Nanobody replacements against an acyl carrier protein

The target is the acyl carrier protein of an uncultured Mailhella sp.: MNKEKQVYSLLSDILGKDAEYLKSHASETGLWDSLKRIELVFALEEQFEVTFSPAQIAELKTVQNILDIVGKA

The starting binder is a nanobody, numbered sequentially along its chain: EVQLVESGGGQVETGGSLRLSCQASGSALSLYNVAWFRQRPGKEREFVATIFRRGDSTTYGSSVKGRFTISRDNAKSTVYLQMNSLKPEDTAVYYCYARRNGRGSWGQGTQVTVSS

Predicted complex (target, then binder):
């Protein structure tokens, strides 16, 4: 399963929204609050072995932000 | 599954300090990413600080950076939140959260009240 599919599966599990909804809203903010943001950070670190800087955590607001970070790893 | 118990909350005057503890049982806390959250009256829970299992790197919410310090004592299976220069806005229930292997656990919270 490619990284993009893995990201959407992870997001769907944590946010309770289906992958097609998340794909169509990939550039939108407001899909998660600060609690969910940290849950996502921890889950992404575990699954993709990425390390988040303080700036990346503060600006983790859209699905596209996540795809960009995971894509570089 | 890890069980988490927060302690160290209480009432303190503006400018004061408190140290919160999050003690784990059932598993070694050194294996977990750990975060502190808080819930201010009428607000949603908000991120305060995290300590990552790898390298013990830390990150802080902007409202507490420079005043709060998260640390870990693996021998006691405990994560601490040192809170200095407390303000009335820091009044909240503080929660510890630990996550490993796709599972997260929350403590029950400890109340911090900062009076003017």
């Amino acid at each position: 399963m490619n990284k993009e599919k893995q990201v959407y599966s992870l997001l769907s599990d944590i946010l309770g929204k289906d992958a097609e909804y998340l794909k169509s809203h990939a550039s939108e903010t407001g899909l998660w609050d600060s609690l969910k943001r940290i849950e996502l950070v921890f889950a992404l670190e575990e699954q993709f072995e990425v390390t988040f800087s303080p700036a990346q955590i503060a600006e983790l607001k859209t699905v596209q932000n996540i795809l960009d970070i995971v894509g570089k790893a | 599954e890890v069980q988490l118990v927060e302690s160290g909350g209480g009432q303190v005057e503006t400018g004061g300090s408190l140290r919160l503890s999050c003690q784990a049982s059932g598993s070694a806390l050194s294996l977990y990413n750990v975060a502190w959250f808080r819930q201010r009256p009428g607000k949603e829970r908000e991120f305060v600080a995290t300590i990552f299992r790898r390298g013990d790197s830390t990150t802080y919410g902007s409202s507490v950076k420079g005043r709060f310090t998260i640390s870990r004592d693996n021998a006691k299976s405990t994560v601490y939140l040192q809170m200095n220069s407390l303000k009335p806005e820091d009044t909240a229930v503080y929660y510890c959260y630990a996550r490993r292997n796709g599972r997260g656990s929350w403590g029950q919270g400890t109340q911090v009240t900062v009076s003017s």

All structures and binding effects here are computed, not measured, and may be mistaken.

What happens to binding in the Arg99Tyr mutant? It is predicted to go up. Arg99, in the binder's CDR3, packs against the target's Phe42. Tyrosine keeps that contact and adds Ala43 and Glu46, so a broad ring seems to cover this helical surface better than a flexible, charged chain. This mutant becomes the reference for what follows.

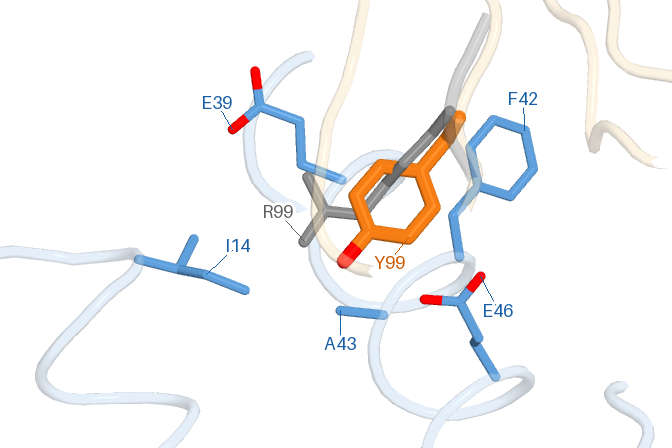
Arg99Tyr near target Phe42, Ala43 and Glu46, with the old side chain gray, the new one orange and target residues blue. Each close-up shows one of several predicted models, with close polar atoms joined by dashes; the text goes by what most predictions agree on, which may be fewer bonds.

Would Val34Pro + Thr50Trp help or hurt the interaction with the target? Hurt, and badly, the prediction says. In the reference, CDR1's Val34 grazes target Phe42 and CDR2's Thr50 rests against it. The mutant cannot be placed reliably on the target. Proline may distort the backbone, or tryptophan may crowd the site.

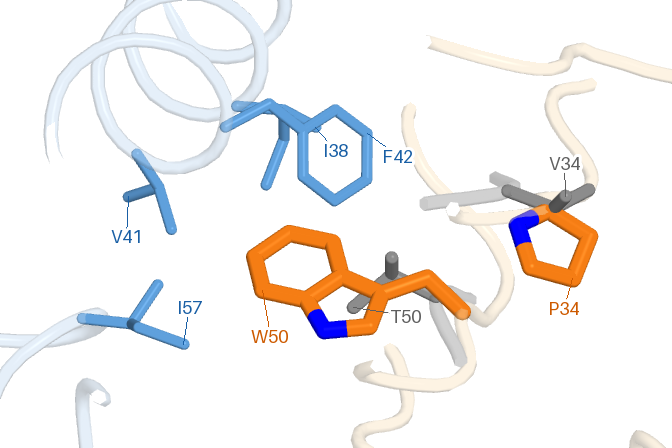
Val34Pro + Thr50Trp with target Ile38, Val41, Phe42 and Ile57.

If Val34Trp + Tyr97Arg went into the binder, would the complex be more or less stable? Less stable, as modelled. Trp34 makes as little contact with target Phe42 as valine does. In CDR3, Tyr97 packs on the target's Glu39 and Phe42, whereas arginine forms a salt bridge with Glu39. That bridge apparently cannot offset the lost packing or the added bulk at 34.

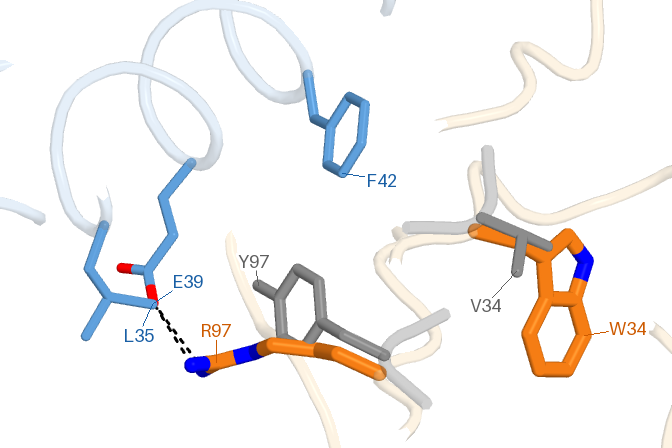
Val34Trp + Tyr97Arg with target Leu35, Glu39 and Phe42.

How does binding change in the Asn33Thr + Tyr99Asn mutant? It likely falls sharply. The reference's Asn33, in CDR1, touches target Phe42 and hydrogen-bonds to Glu45, while its Tyr99 covers Phe42, Ala43 and Glu46. With both replaced, no dependable binding arrangement emerges, perhaps because two supports around Phe42 go at once.

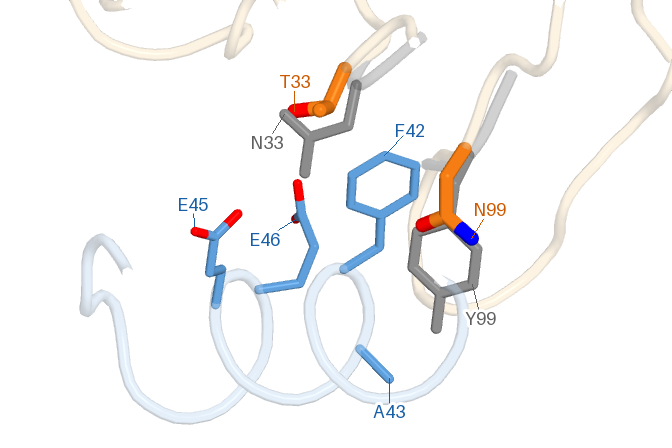
Asn33Thr + Tyr99Asn with target Phe42, Ala43, Glu45 and Glu46.

Would Phe52Lys + Arg100His help or hurt? They are expected to hurt. CDR2's Phe52 lies against the target's Val41, Phe42, Glu45 and Ile57, and lysine exchanges all that for a salt bridge to Glu45. The binder's Arg54 also leaves target Glu49, while CDR3 position 100 only brushes target Glu46 either way. A charge is probably a poor substitute for a ring on this largely hydrophobic patch.

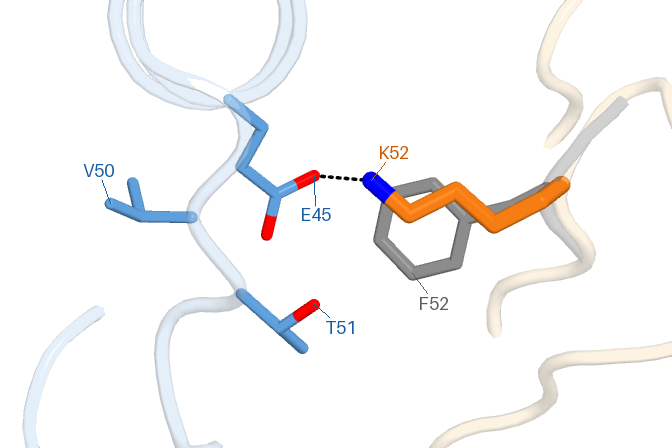
Phe52Lys near target Glu45, Val50 and Thr51, with the old binder overlaid on the new pose.

With Asn33Thr + Ser57Glu + Tyr99Arg, would the complex be more or less stable? Much less stable, by prediction. CDR2's Ser57 has no lasting target contact to lose, but the binder's Asn33 and Tyr99 both touch target Phe42. The mutant's placement is too uncertain to show new contacts, though the return to Arg99 reverses a replacement that helps on its own.

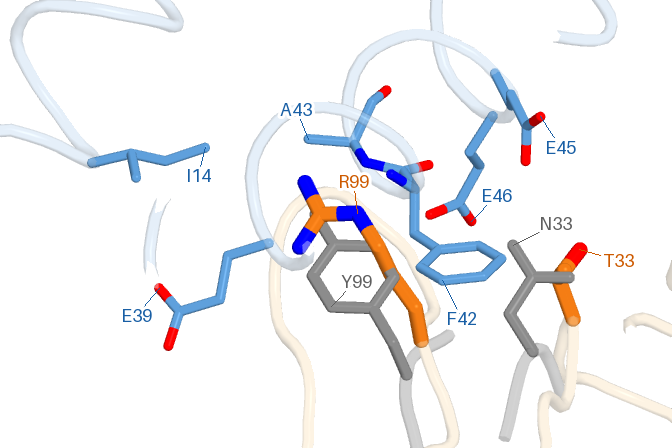
Asn33Thr and Tyr99Arg with target Glu39, Phe42, Glu45 and Glu46.

What happens to binding in the Ala35Val + Tyr99Phe mutant? It likely goes down. Val35 in CDR1 still meets target Phe42, and Phe99 keeps tyrosine's partners. Elsewhere, the binder's Thr59 loses target Ile57, and its Tyr97 leaves Phe42 while gaining a hydrogen bond to Glu39. Either the bulkier valine or the missing hydroxyl could be shifting the fit.

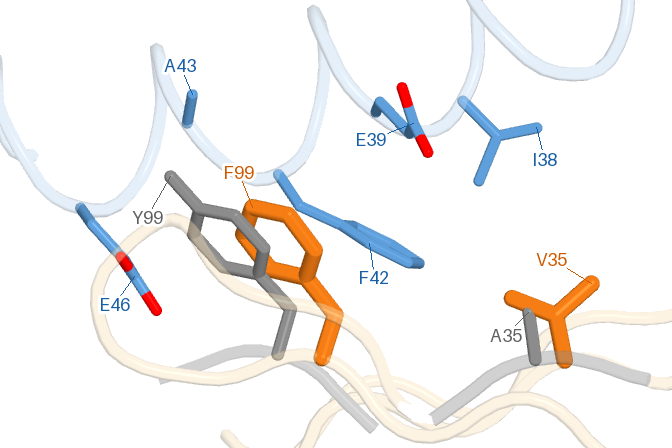
Ala35Val + Tyr99Phe with target Ile38, Glu39, Phe42 and Ala43.

Would Thr59Phe + Gly102Arg help or hurt the interaction? Help greatly, according to the prediction. In CDR2, Thr59 touches only target Ile57, but phenylalanine spans Pro54, Ile57 and Ala58, a nonpolar patch well suited to a ring. In CDR3, Arg102 keeps glycine's backbone hydrogen bond to target Glu46 and reaches Leu10. Either gain may outweigh the contacts lost between binder Thr50 and target Phe42, and binder Arg54 and target Glu49. Both replacements enter the reference.

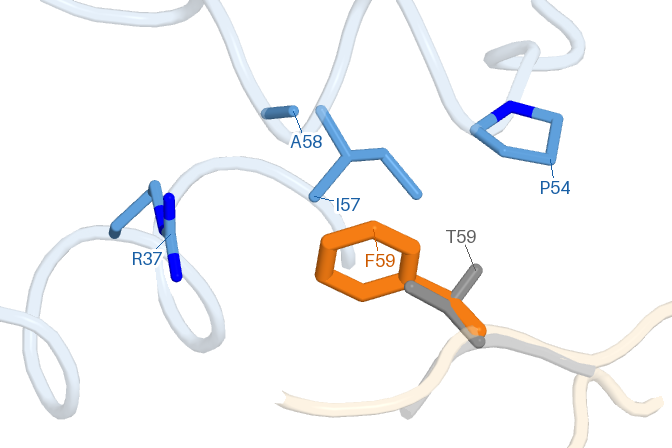
Thr59Phe with target Arg37, Pro54, Ile57 and Ala58.

If Asn33Tyr + Ala35Ile + Arg102Met went in, would the complex be more or less stable? It is computed to be far less stable. Tyr33 keeps asparagine's contacts and adds target Glu46, and Ile35 stays on Phe42. Met102 touches target Leu10 and Ile14 but drops the backbone bond to Glu46. The binder's Tyr97 slips off Phe42, though it gains a bond to Glu39, and its Tyr99 loses Ala43 and Glu46. Larger CDR1 side chains may be displacing CDR3.

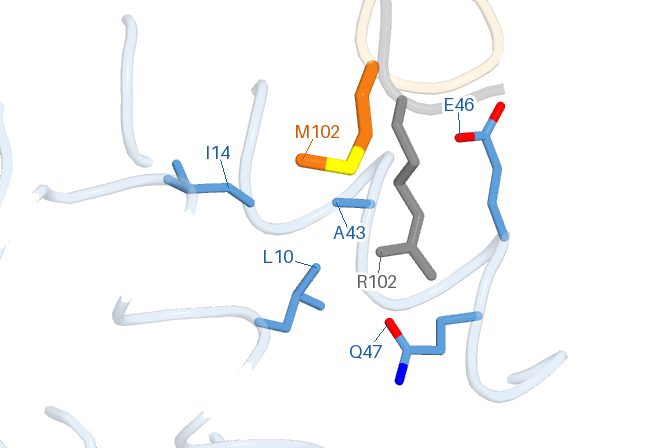
Arg102Met with target Leu10, Ile14, Ala43 and Glu46.

What becomes of binding in the Phe52Asp + Tyr97Arg mutant? It likely drops steeply. Asp52 holds none of phenylalanine's contacts, and Arg97 trades target Phe42 for a salt bridge to Glu39. The binder's Asn33 loses its bond to target Glu45, and its Tyr99 moves from Ala43 and Glu46 toward Ile38. A short acid seems ill suited to a hydrophobic patch bordered by Glu45, although Arg97 may share the blame.

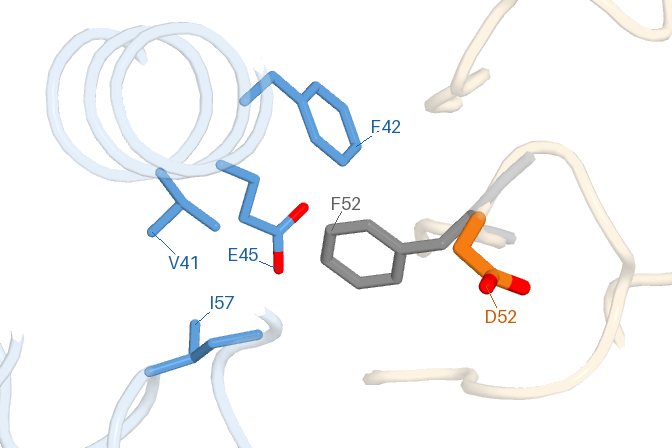
Phe52Asp with target Val41, Phe42, Glu45 and Ile57.

Would Tyr97Ala + Arg102Lys + Arg103Lys help or hurt? They are predicted to help. Ala97 gives up target Phe42, and CDR3 position 103 stays free of steady contact. Lys102 retains Leu10 and the Glu46 backbone bond, adds packing on target Ala43 and Gln47, and hydrogen-bonds to Gln47. The binder's Arg45, Phe47 and Thr50 gain target Leu35, Ser34 and Ile38 respectively, while its Asn33 loses the Glu45 bond and its Tyr99 leaves Ala43 and Glu46. A smaller residue at 97 may let the framework settle closer, but the three effects are not separated. All three join the reference.

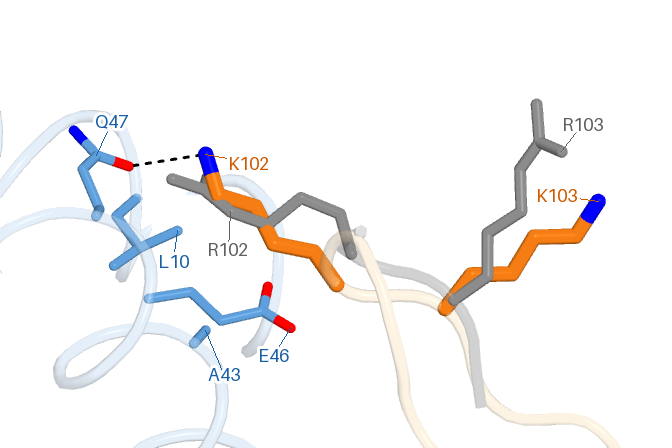
Arg102Lys and Arg103Lys with target Leu10, Ala43, Glu46 and Gln47.

Would Arg100Thr + Lys102Ala make the complex more or less stable? About equally stable, as modelled. Thr100 loses only a glancing touch on target Glu46. Ala102 swaps all of lysine's contacts, including the backbone bond, for packing on target Ile14 and Glu39, and the binder's Ala35 leaves Phe42. Lysine's contacts therefore look replaceable. The reference stands.

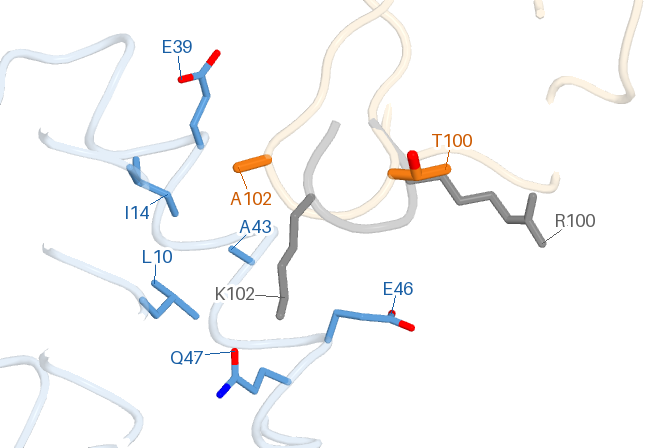
Arg100Thr + Lys102Ala with target Leu10, Ile14, Glu39, Glu46 and Gln47.

What happens to binding in the Asn101Tyr + Lys102Gln mutant? It likely stays put, and so does the reference. Both CDR3 positions still bond to target Glu46 through the backbone, which needs no particular side chain. Gln102 keeps target Ala43 and the Gln47 hydrogen bond, and its lost packing on Leu10 and Gln47 appears to cost little.

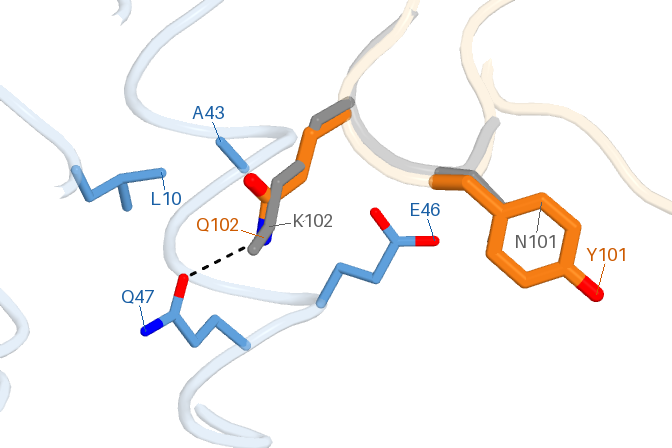
Asn101Tyr + Lys102Gln with target Leu10, Ala43, Glu46 and Gln47.

Would Tyr99Asn help or hurt the interaction? Hurt severely, the prediction says. In this reference, Tyr99 packs on the target's Glu39 and Phe42 and hydrogen-bonds to Glu39. Asparagine keeps only Phe42. The binder's Thr50, Lys102 and Trp106 also lose packing on target Ile38, Gln47 and Leu35 respectively, though its Phe59 picks up Ile38. This lone replacement suggests that tyrosine's size and reach steady the whole interface.

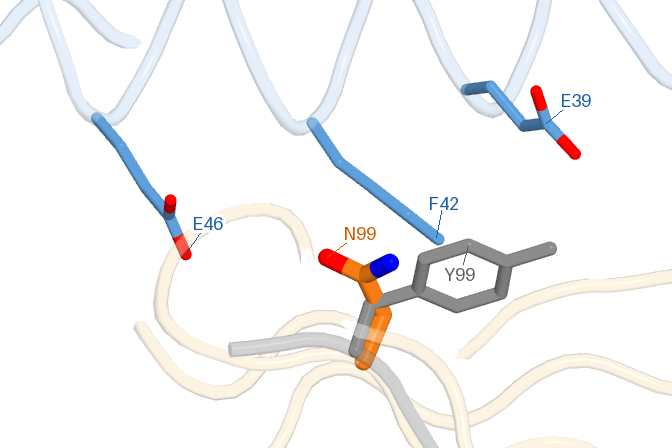
Tyr99Asn with target Glu39, Phe42 and Glu46.

If Asn101His went in, would the complex be more or less stable? Its computed stability is about the same. Histidine preserves the backbone bond to target Glu46 and adds another hydrogen bond to it. The extra bond may be worth little because water competes for such polar groups. The reference keeps Asn101.

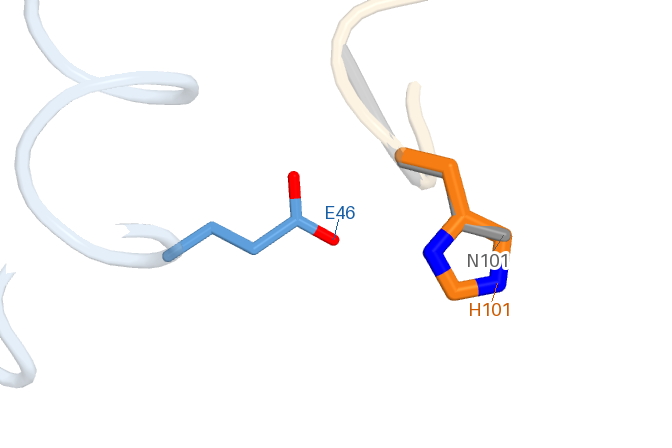
Asn101His with target Glu46.

How does binding fare in the Asn33Ile + Arg100Lys + Asn101Gln mutant? It likely falls a long way. The reference's Asn33 touches target Phe42, its Arg100 grazes Glu46, and its Asn101 bonds to Glu46 through the backbone. The mutant settles into no trustworthy arrangement. Since positions 100 and 101 tolerate other replacements, branched Ile33 is the likeliest cause, though it is never tested alone.

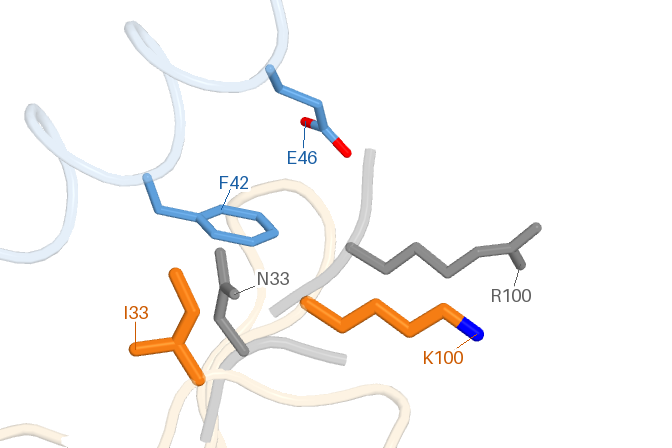
Asn33Ile and Arg100Lys with target Phe42 and Glu46.

The best design overall carries Thr59Phe + Tyr97Ala + Arg99Tyr + Gly102Lys + Arg103Lys. It is predicted to bind far better than the starting nanobody, with a confidently modelled interface.

Its sequence is: EVQLVESGGGQVETGGSLRLSCQASGSALSLYNVAWFRQRPGKEREFVATIFRRGDSTFYGSSVKGRFTISRDNAKSTVYLQMNSLKPEDTAVYYCAAYRNKKGSWGQGTQVTVSS

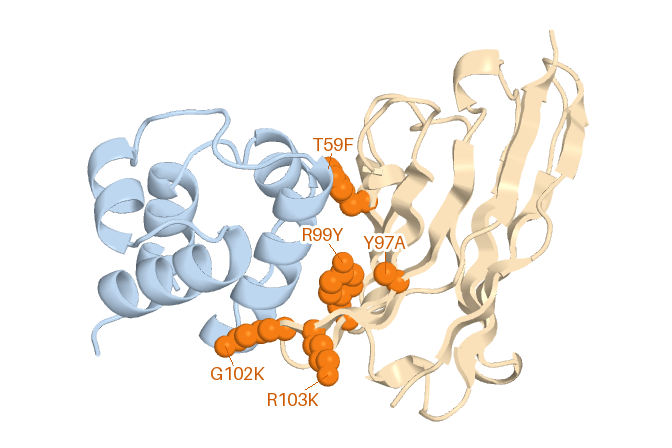
The whole final complex, with the target pale blue, the binder pale orange and side chains that differ from the start as orange spheres.

For this target, the predictions favor aromatic coverage of the helical surface around its Phe42. The binder's Tyr99 has the clearest support, packing on Phe42 and bonding to Glu39. Its Phe52 covers target Val41, Phe42 and Ile57, and its Phe59, introduced alongside another replacement, extends over Pro54, Ile57 and Ala58. Framework residues Phe37, Arg45, Phe47 and Trp106 enclose the target's Leu35 and Ile38. Binder positions 101 and 102 contact target Glu46 through the backbone and, like 100, accept varied side chains.

The predictions also favor modest side chains near target Phe42: asparagine at binder position 33, valine at 34, alanine at 35 and 97, and threonine at 50. That evidence comes from combined replacements and is less certain. They argue against shrinking Tyr99, adding bulk in CDR1, or trading the ring at 52 for a charge. Although the target offers several glutamates, the mutants that swap aromatic packing for a salt bridge are all predicted to bind more weakly.